# A nanobody interface with a Bacillus phage protein

Target, a phage protein from Bacillus or possibly one domain of it: MTRKEQFMELMKMTAIKGMTVFYFGVKMKDFPQEELIVNHVDNLDKKLEYIDKTYNDDMKHASGMVEITSFGHSLDMTTMPDDVIYEFDEEN

Starting binder, a 122-residue nanobody (VHH): QVQLVESGGGLVQAGASLRLSCAASGSISTGILSFMGWYRQAPGKQRELVAAIRLKDGATNYADSVKGRFTISRDRAKNMVYLQMNSLKPEDTAVYYCNFEQISSEYDIESWGQGTQVTVSS

Here is the predicted structure of the unmutated complex.
């Protein structure tokens, strides 16, 4: 399963599981700090359409400037753990 | 929202230089997740990255095929991005597109110019 398939599979379940928040961590080229992008589920379809169009199977942006390195979803902002970032499974 | 206009394309012989310009208008963010770039598309091929520049700090990325020959740069005051293309080869023949992208929590901005033709004859 590619990183993109893992990302898309989890993210598509956000609304089905009743989650209101989804998020992903991005790493910019030559910048060591991962940045967390947090989105409300209302933006899910537009965000996934953009990511599907602009990122490859390894979740690297076509520009080479951005990589999605972690992802997840939560019921709301109050249940989202501080500092918890989910990472891709490397075994497949 | 962001409008991009390319210029500077043309017909040149191999070994020549060209400078492409991209004028950007509208609301331009210079945050860490904002960048501009040049892509190109030759007939029958997919659009491919040529060069990108992060707007906050000017960090760059280049396709391997153009490293050492092409340079992306910007003029912050004029909202201009340039692509200096040296030692042009017939393989560089394509329509060149300017691109702006901004990634945010609420929405993403993606803008493309209409393209400028570069033709390199042998």
């Amino acid at each position: 399963m590619t990183r993109k398939e893992q990302f898309m599979e989890l993210m598509k379940m956000t609304a089905i599981k009743g989650m209101t928040v989804f998020y992903f961590g991005v790493k910019m080229k030559d910048f060591p700090q991962e940045e967390l992008i947090v989105n409300h589920v209302d933006n899910l379809d537009k965000k996934l359409e953009y990511i599907d169009k602009t990122y490859n199977d390894d979740m690297k942006h076509a520009s080479g400037m951005v990589e999605i390195t972690s992802f997840g979803h939560s019921l709301d902002m109050t249940t989202m753990p501080d500092d918890v970032i989910y990472e891709f499974d490397e075994e497949n | 929202q962001v409008q991009l206009v390319e210029s500077g394309g043309g017909l040149v012989q191999a070994g020549a230089s060209l400078r492409l310009s991209c004028a950007a208008s509208g609301s331009i963010s210079t945050g860490i997740l904002s960048f501009m770039g040049w892509y190109r598309q030759a007939p029958g091929k997919q659009r491919e990255l040529v060069a990108a520049i992060r707007l906050k700090d000017g960090a760059t990325n280049y396709a391997d095929s153009v490293k050492g020959r092409f340079t992306i740069s910007r003029d912050r005051a004029k909202n201009m991005v340039y692509l200096q293309m040296n030692s042009l080869k017939p393989e560089d023949t394509a329509v060149y597109y300017c691109n702006f992208e901004q990634i945010s929590s609420e929405y993403d901005i993606e803008s493309w110019g209409q393209g400028t033709q570069v033709t390199v004859s042998s």

In the starting design, CDR1 lay against hydrophobic target residues including Val26, Met28 and Ile37. CDR2 met the target loops around Lys29 and Ser63, and CDR3 reached the target's helical residues Lys47, Tyr50 and Lys53. Numbering is sequential along each chain, not an antibody scheme.

All structures and binding outcomes here were predicted computationally, not measured. Each variant was built on and compared with the template, the best design up to that point. Changes always refer to binder residues.

## CDR1 and CDR3 at the target's strands and helices

Leu33→Arg in CDR1 with Ile103→Val in CDR3 received the predicted verdict of an improved binder. Leu33 had rested against target Val26, Met28 and Ile37. Arg33 kept Met28 and formed a salt bridge with target Glu35, while Val103 preserved the contact with target Val66. Arginine's long chain and charged tip plausibly suited a greasy patch bordered by an acid, though neither change was tested alone. This variant became the template.

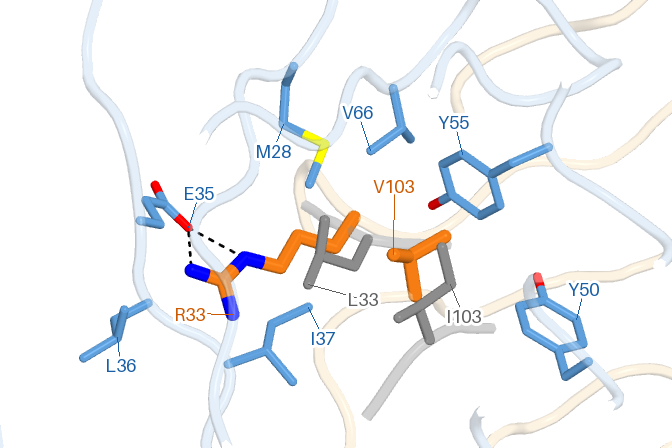
Leu33→Arg and Ile103→Val near target Met28, Glu35, Ile37 and Val66, with old side chains gray, new ones orange and target residues blue. Each close-up shows one of several predicted models, with close polar atoms joined by dashes; some don't hold up in repeat predictions, and the text doesn't count them.

Ile32→Leu in CDR1 with Tyr107→Phe in CDR3 probably left the binder holding the target about as tightly, by prediction. Residue 32 traded target Met28 for Phe31, one hydrophobic partner for another, and either ring at 107 only grazed target Lys47. The template was kept.

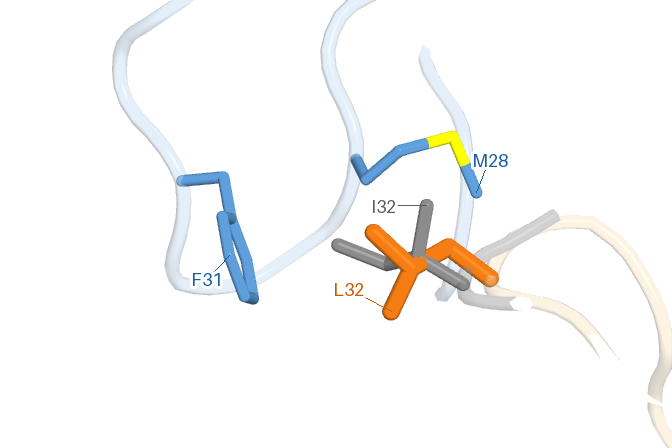
Ile32→Leu beside target Met28 and Phe31.

Arg33→Lys with Tyr107→Met was predicted to perform like the template, which stayed in place. Lysine retained both target Met28 and the salt bridge to Glu35, suggesting that either long, basic side chain would serve. Met107 reached target Lys46 without evident benefit.

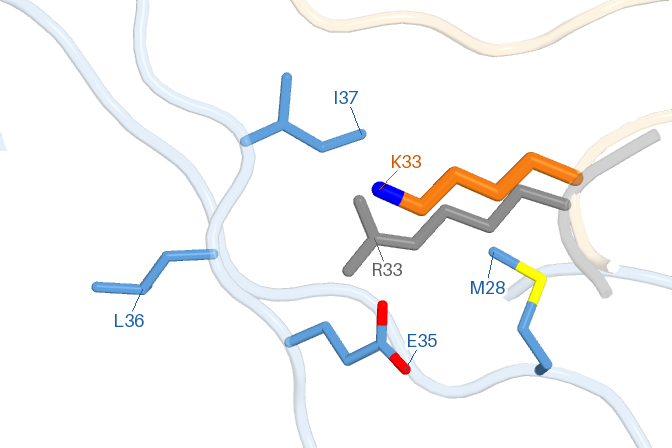
Arg33→Lys with target Met28, Glu35 and Ile37.

After Ile109→Thr in CDR3, predicted binding remained comparable. Neither side chain engaged the target consistently, and the change was not kept.

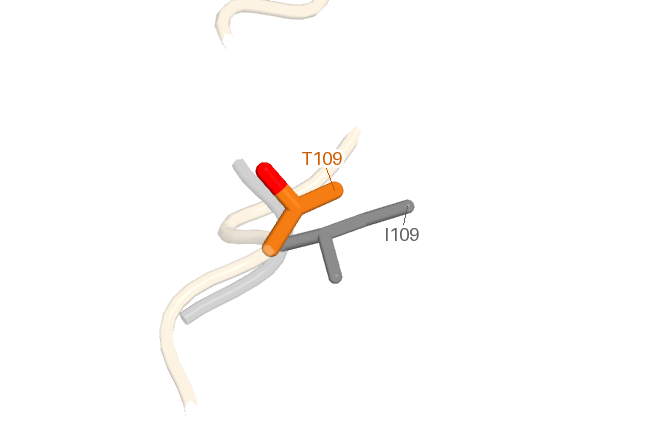
Ile109→Thr, with no target residue near enough to draw.

## Polar contacts of CDR2 and CDR3

In the model, Thr60→Glu in CDR2 with Asp108→Asn in CDR3 appeared to leave the binder worse at binding. Asn108 hydrogen-bonded to target Lys47 and Tyr50 but lacked aspartate's salt bridge to Lys47. Residue 60 only skimmed target Lys29 and Met65, before and after. The cost could not be assigned to either change, and both were dropped.

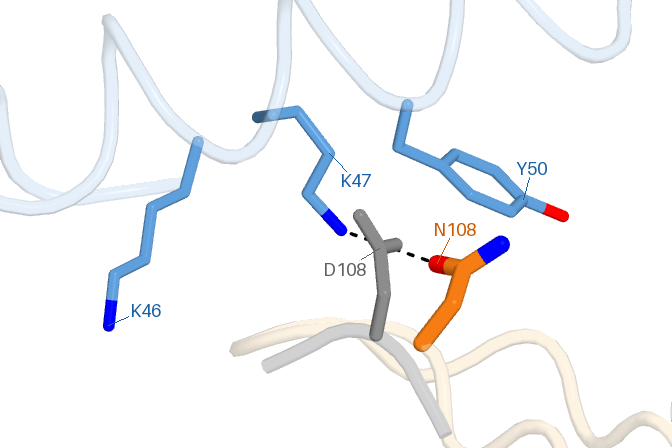
Asp108→Asn near target Lys46, Lys47 and Tyr50.

For Arg54→Asn and Asn61→His in CDR2 with Ser104→Thr in CDR3, the computed verdict was a severely impaired binder. Arg54 had bonded to the target's Lys29 backbone and paired with Asp30, Asn61 had bonded to the target's Ser63 backbone, and Ser104 had touched target Ile37. The variant could not be placed reliably, so its contacts were unknown, and it was discarded.

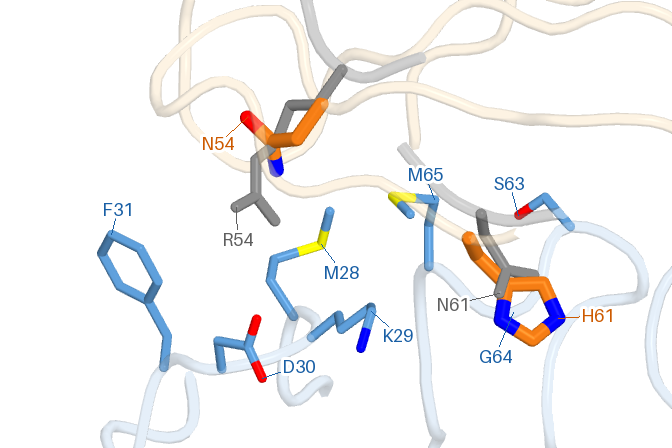
Arg54→Asn and Asn61→His with target Lys29, Asp30, Ser63 and Met65.

Glu101→Lys with Ser104→Asp, both in CDR3, probably left the binder holding the target far less tightly, according to the model. Again no dependable binding arrangement emerged. Glu101 had hydrogen-bonded to target Tyr50 and lain against His61. Reversing its charge may have disrupted that site, or Asp104 may have been unwelcome beside hydrophobic target Ile37. Neither was kept.

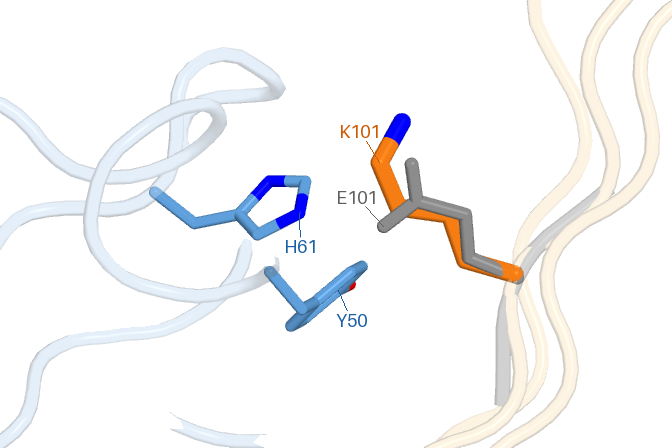
Glu101→Lys near target Tyr50 and His61, with the variant laid onto the earlier design's pose.

## CDR1 and CDR2 along the target's loops

Phe35→Tyr in CDR1 with Ser104→Leu and Ser105→Gly in CDR3 was predicted to underperform the template. Tyr35 kept target Met65 and Val66 but lost His61 and Ser63, perhaps because its hydroxyl fitted poorly. Leu104 added target Phe24 and Val26, and Gly105 preserved a backbone bond to target Lys47. The extra hydrophobic contact did not rescue the combination, which was dropped.

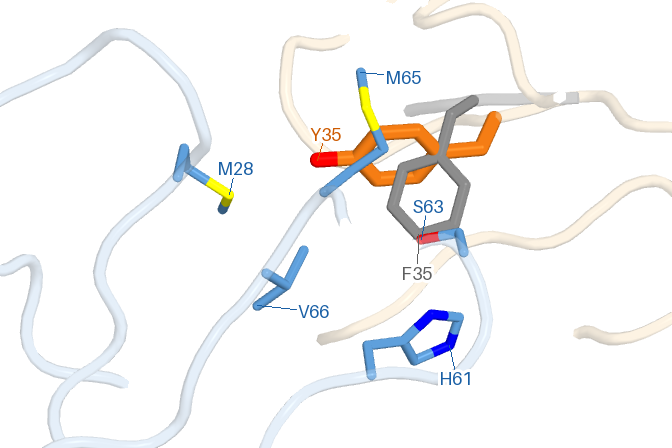
Phe35→Tyr among target His61, Ser63, Met65 and Val66.

Computed binding after Gly31→Asp in CDR1 stayed much the same. The position had no lasting target contact either way, so the new charge apparently found no partner. The template kept glycine.

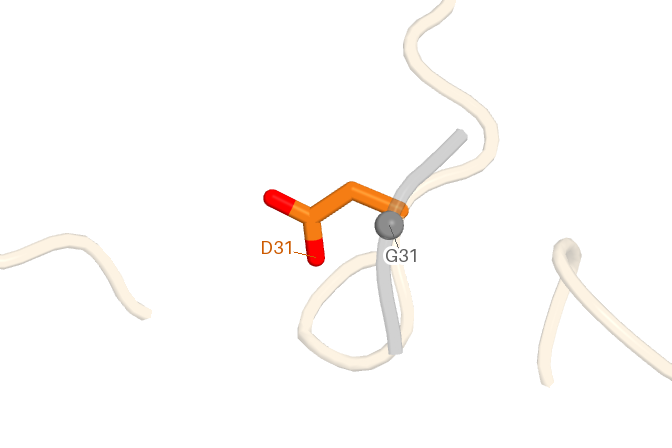
Gly31→Asp, with no target residue close enough to show.

In the model, Ile53→Leu in CDR2 appeared to weaken binding and was not adopted. Both residues merely brushed target Met65. However, binder Ile32 lost target Met28, and binder Phe35 shifted from target His61 and Ser63 toward Met28, suggesting that Ile53 helped position CDR1.

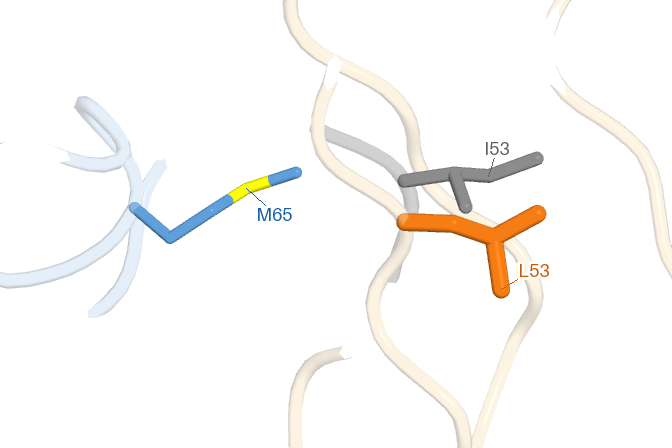
Ile53→Leu beside target Met65.

Arg54→Ser and Asp57→Asn in CDR2 with Glu106→Gly in CDR3 earned the predicted verdict of a stronger binder. Ser54 gave up arginine's bonds to target Lys29 and Asp30, but Asn57 took over the Lys29 backbone bond. Binder Ala59 settled against target Lys29 and Asp30, and binder Lys56 against target Phe31. The backbone bond from residue 106 moved from target Asn43 to Lys47. A smaller residue at 54 may have let CDR2 reseat, although no change was isolated. All three entered the template.

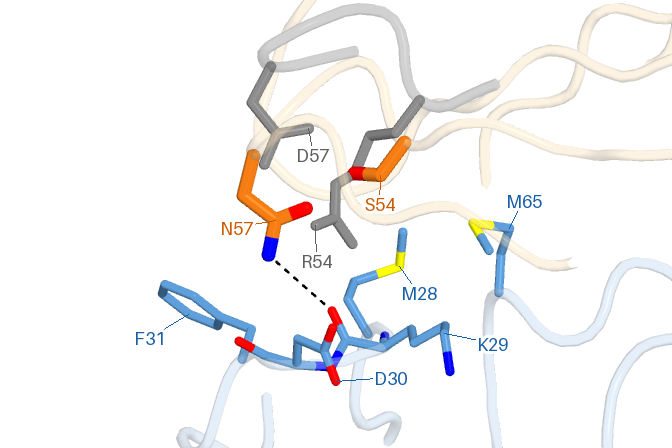
Arg54→Ser and Asp57→Asn near target Lys29, Asp30, Phe31 and Met65.

Lys56→Gly in CDR2 probably left the binder holding the target more tightly, by prediction. Glycine surrendered lysine's contact with target Phe31, but binder Ile32 now met target Phe31 and Met28, and binder Val103 gained target Val26. Removing the long side chain seemingly allowed a better hydrophobic fit nearby. This variant became the template.

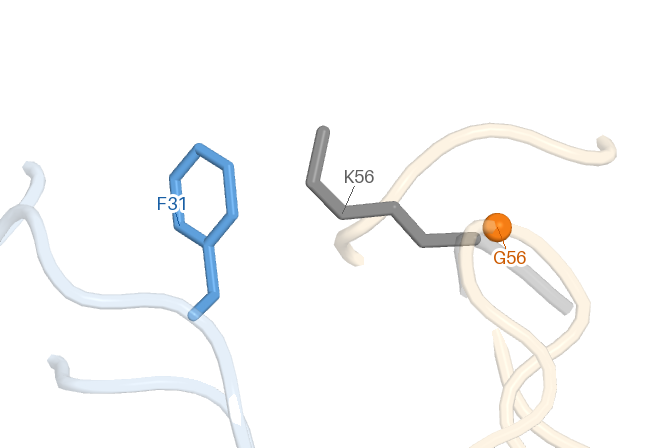
Lys56→Gly next to target Phe31.

Asn61→Leu in CDR2 was predicted to fall far short of the template and was discarded. Leucine touched target Lys29 and Gly64 but, lacking an amide, could not hydrogen-bond to the target's Ser63 backbone. This single change suggested that the bond was an important anchor.

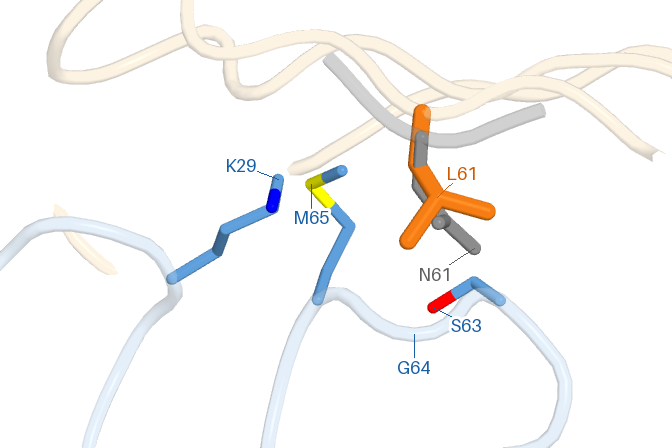
Asn61→Leu with target Lys29, Ser63, Gly64 and Met65.

## The helical edge and hydrophobic center

Following Asp108→Val in CDR3, modelled binding remained comparable. Valine lost the salt bridge but still lay against target Lys47 and Tyr50, so the charge appeared dispensable in this template. Aspartate was retained.

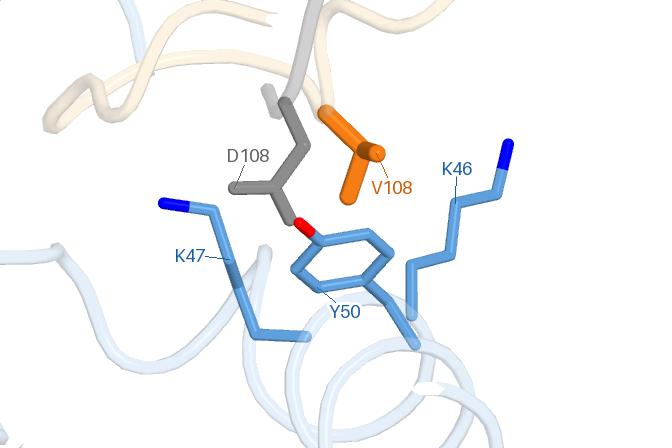
Asp108→Val near target Lys47 and Tyr50.

In the model, Ile32→Glu and Phe35→Ile in CDR1, together with Asp108→Val, appeared to worsen binding. Glu32 lost target Met28 and Phe31. Ile35 kept target Met28 and Met65 but lost His61, Ser63 and Val66. Since Val108 alone had been neutral, the thinner CDR1 contact was the likelier cause. The template stood.

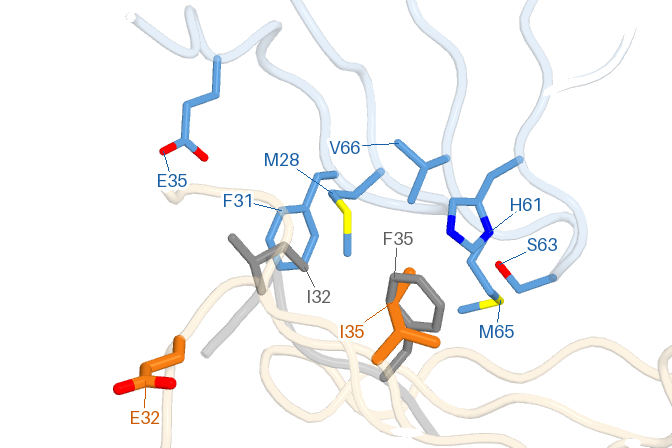
Phe35→Ile and Ile32→Glu with target Met28, Phe31, His61 and Val66.

For Val103→Trp in CDR3, the predicted verdict was a greatly impaired binder. Valine had nestled among target Val26, Met28, Ile37 and Val66. Tryptophan reached target Phe24, Tyr50 and Tyr55 but lost Met28 and Val66, and binder Arg33 also lost Met28. The ring was probably too bulky for this spot and was not kept.

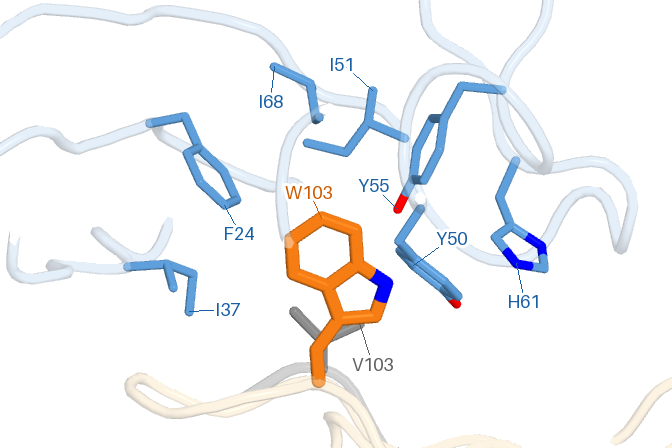
Val103→Trp among target Phe24, Ile37, Tyr50 and Tyr55.

Arg33→Thr in CDR1 with Ser54→Ala and Asn61→Gln in CDR2 probably left the binder holding the target much less tightly, in the prediction. Thr33 lost the salt bridge to target Glu35 and the contact with Ile37. Gln61, despite keeping an amide, missed the target's Ser63 backbone, perhaps because it was too long. Residue 54 remained marginal to target Met65. Either lost bond could have contributed, and the variant was dropped.

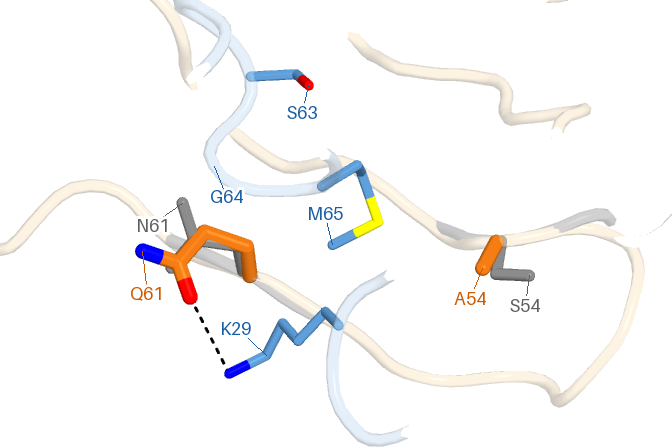
Asn61→Gln and Ser54→Ala near target Lys29, Ser63 and Met65.

## The assembled interface

The best design carried Leu33→Arg, Arg54→Ser, Lys56→Gly, Asp57→Asn, Ile103→Val and Glu106→Gly. It was predicted to bind far better than the start, with a confidently modelled interface.

Final sequence: QVQLVESGGGLVQAGASLRLSCAASGSISTGIRSFMGWYRQAPGKQRELVAAISLGNGATNYADSVKGRFTISRDRAKNMVYLQMNSLKPEDTAVYYCNFEQVSSGYDIESWGQGTQVTVSS

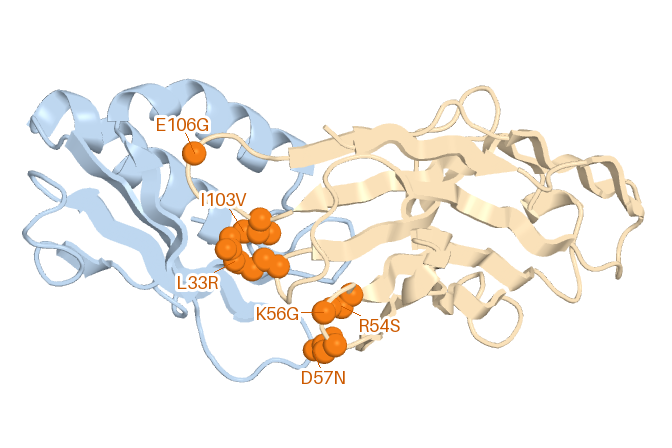
The final complex, with the target pale blue, the binder pale orange and side chains that differ from the start as orange spheres.

## What the target wants from a binder

The predictions favored well-fitted hydrophobic residues over the target's Val26, Met28, Phe31, Ile37, Met65 and Val66. In the binder, that meant isoleucine or leucine at 32, phenylalanine at 35 and compact valine at 103, with Ile53 apparently supporting the arrangement.

Around that patch, they favored arginine or lysine at 33 for target Glu35, and asparagines at 57 and 61 for the target's Lys29 and Ser63 backbones. Small residues at 54 and 56 accompanied the best fit. The best design also kept Glu101 against target Tyr50 and His61, with residues 104–106 forming backbone hydrogen bonds. Binder positions 31, 107 and 109 tolerated the changes tried, and 108 accepted valine.

The predictions argued most clearly against replacing Asn61, putting a large ring at 103 or swapping Ile53 for leucine. Combinations that altered Phe35, made residue 32 acidic or reversed the charge at 101 also fared worse.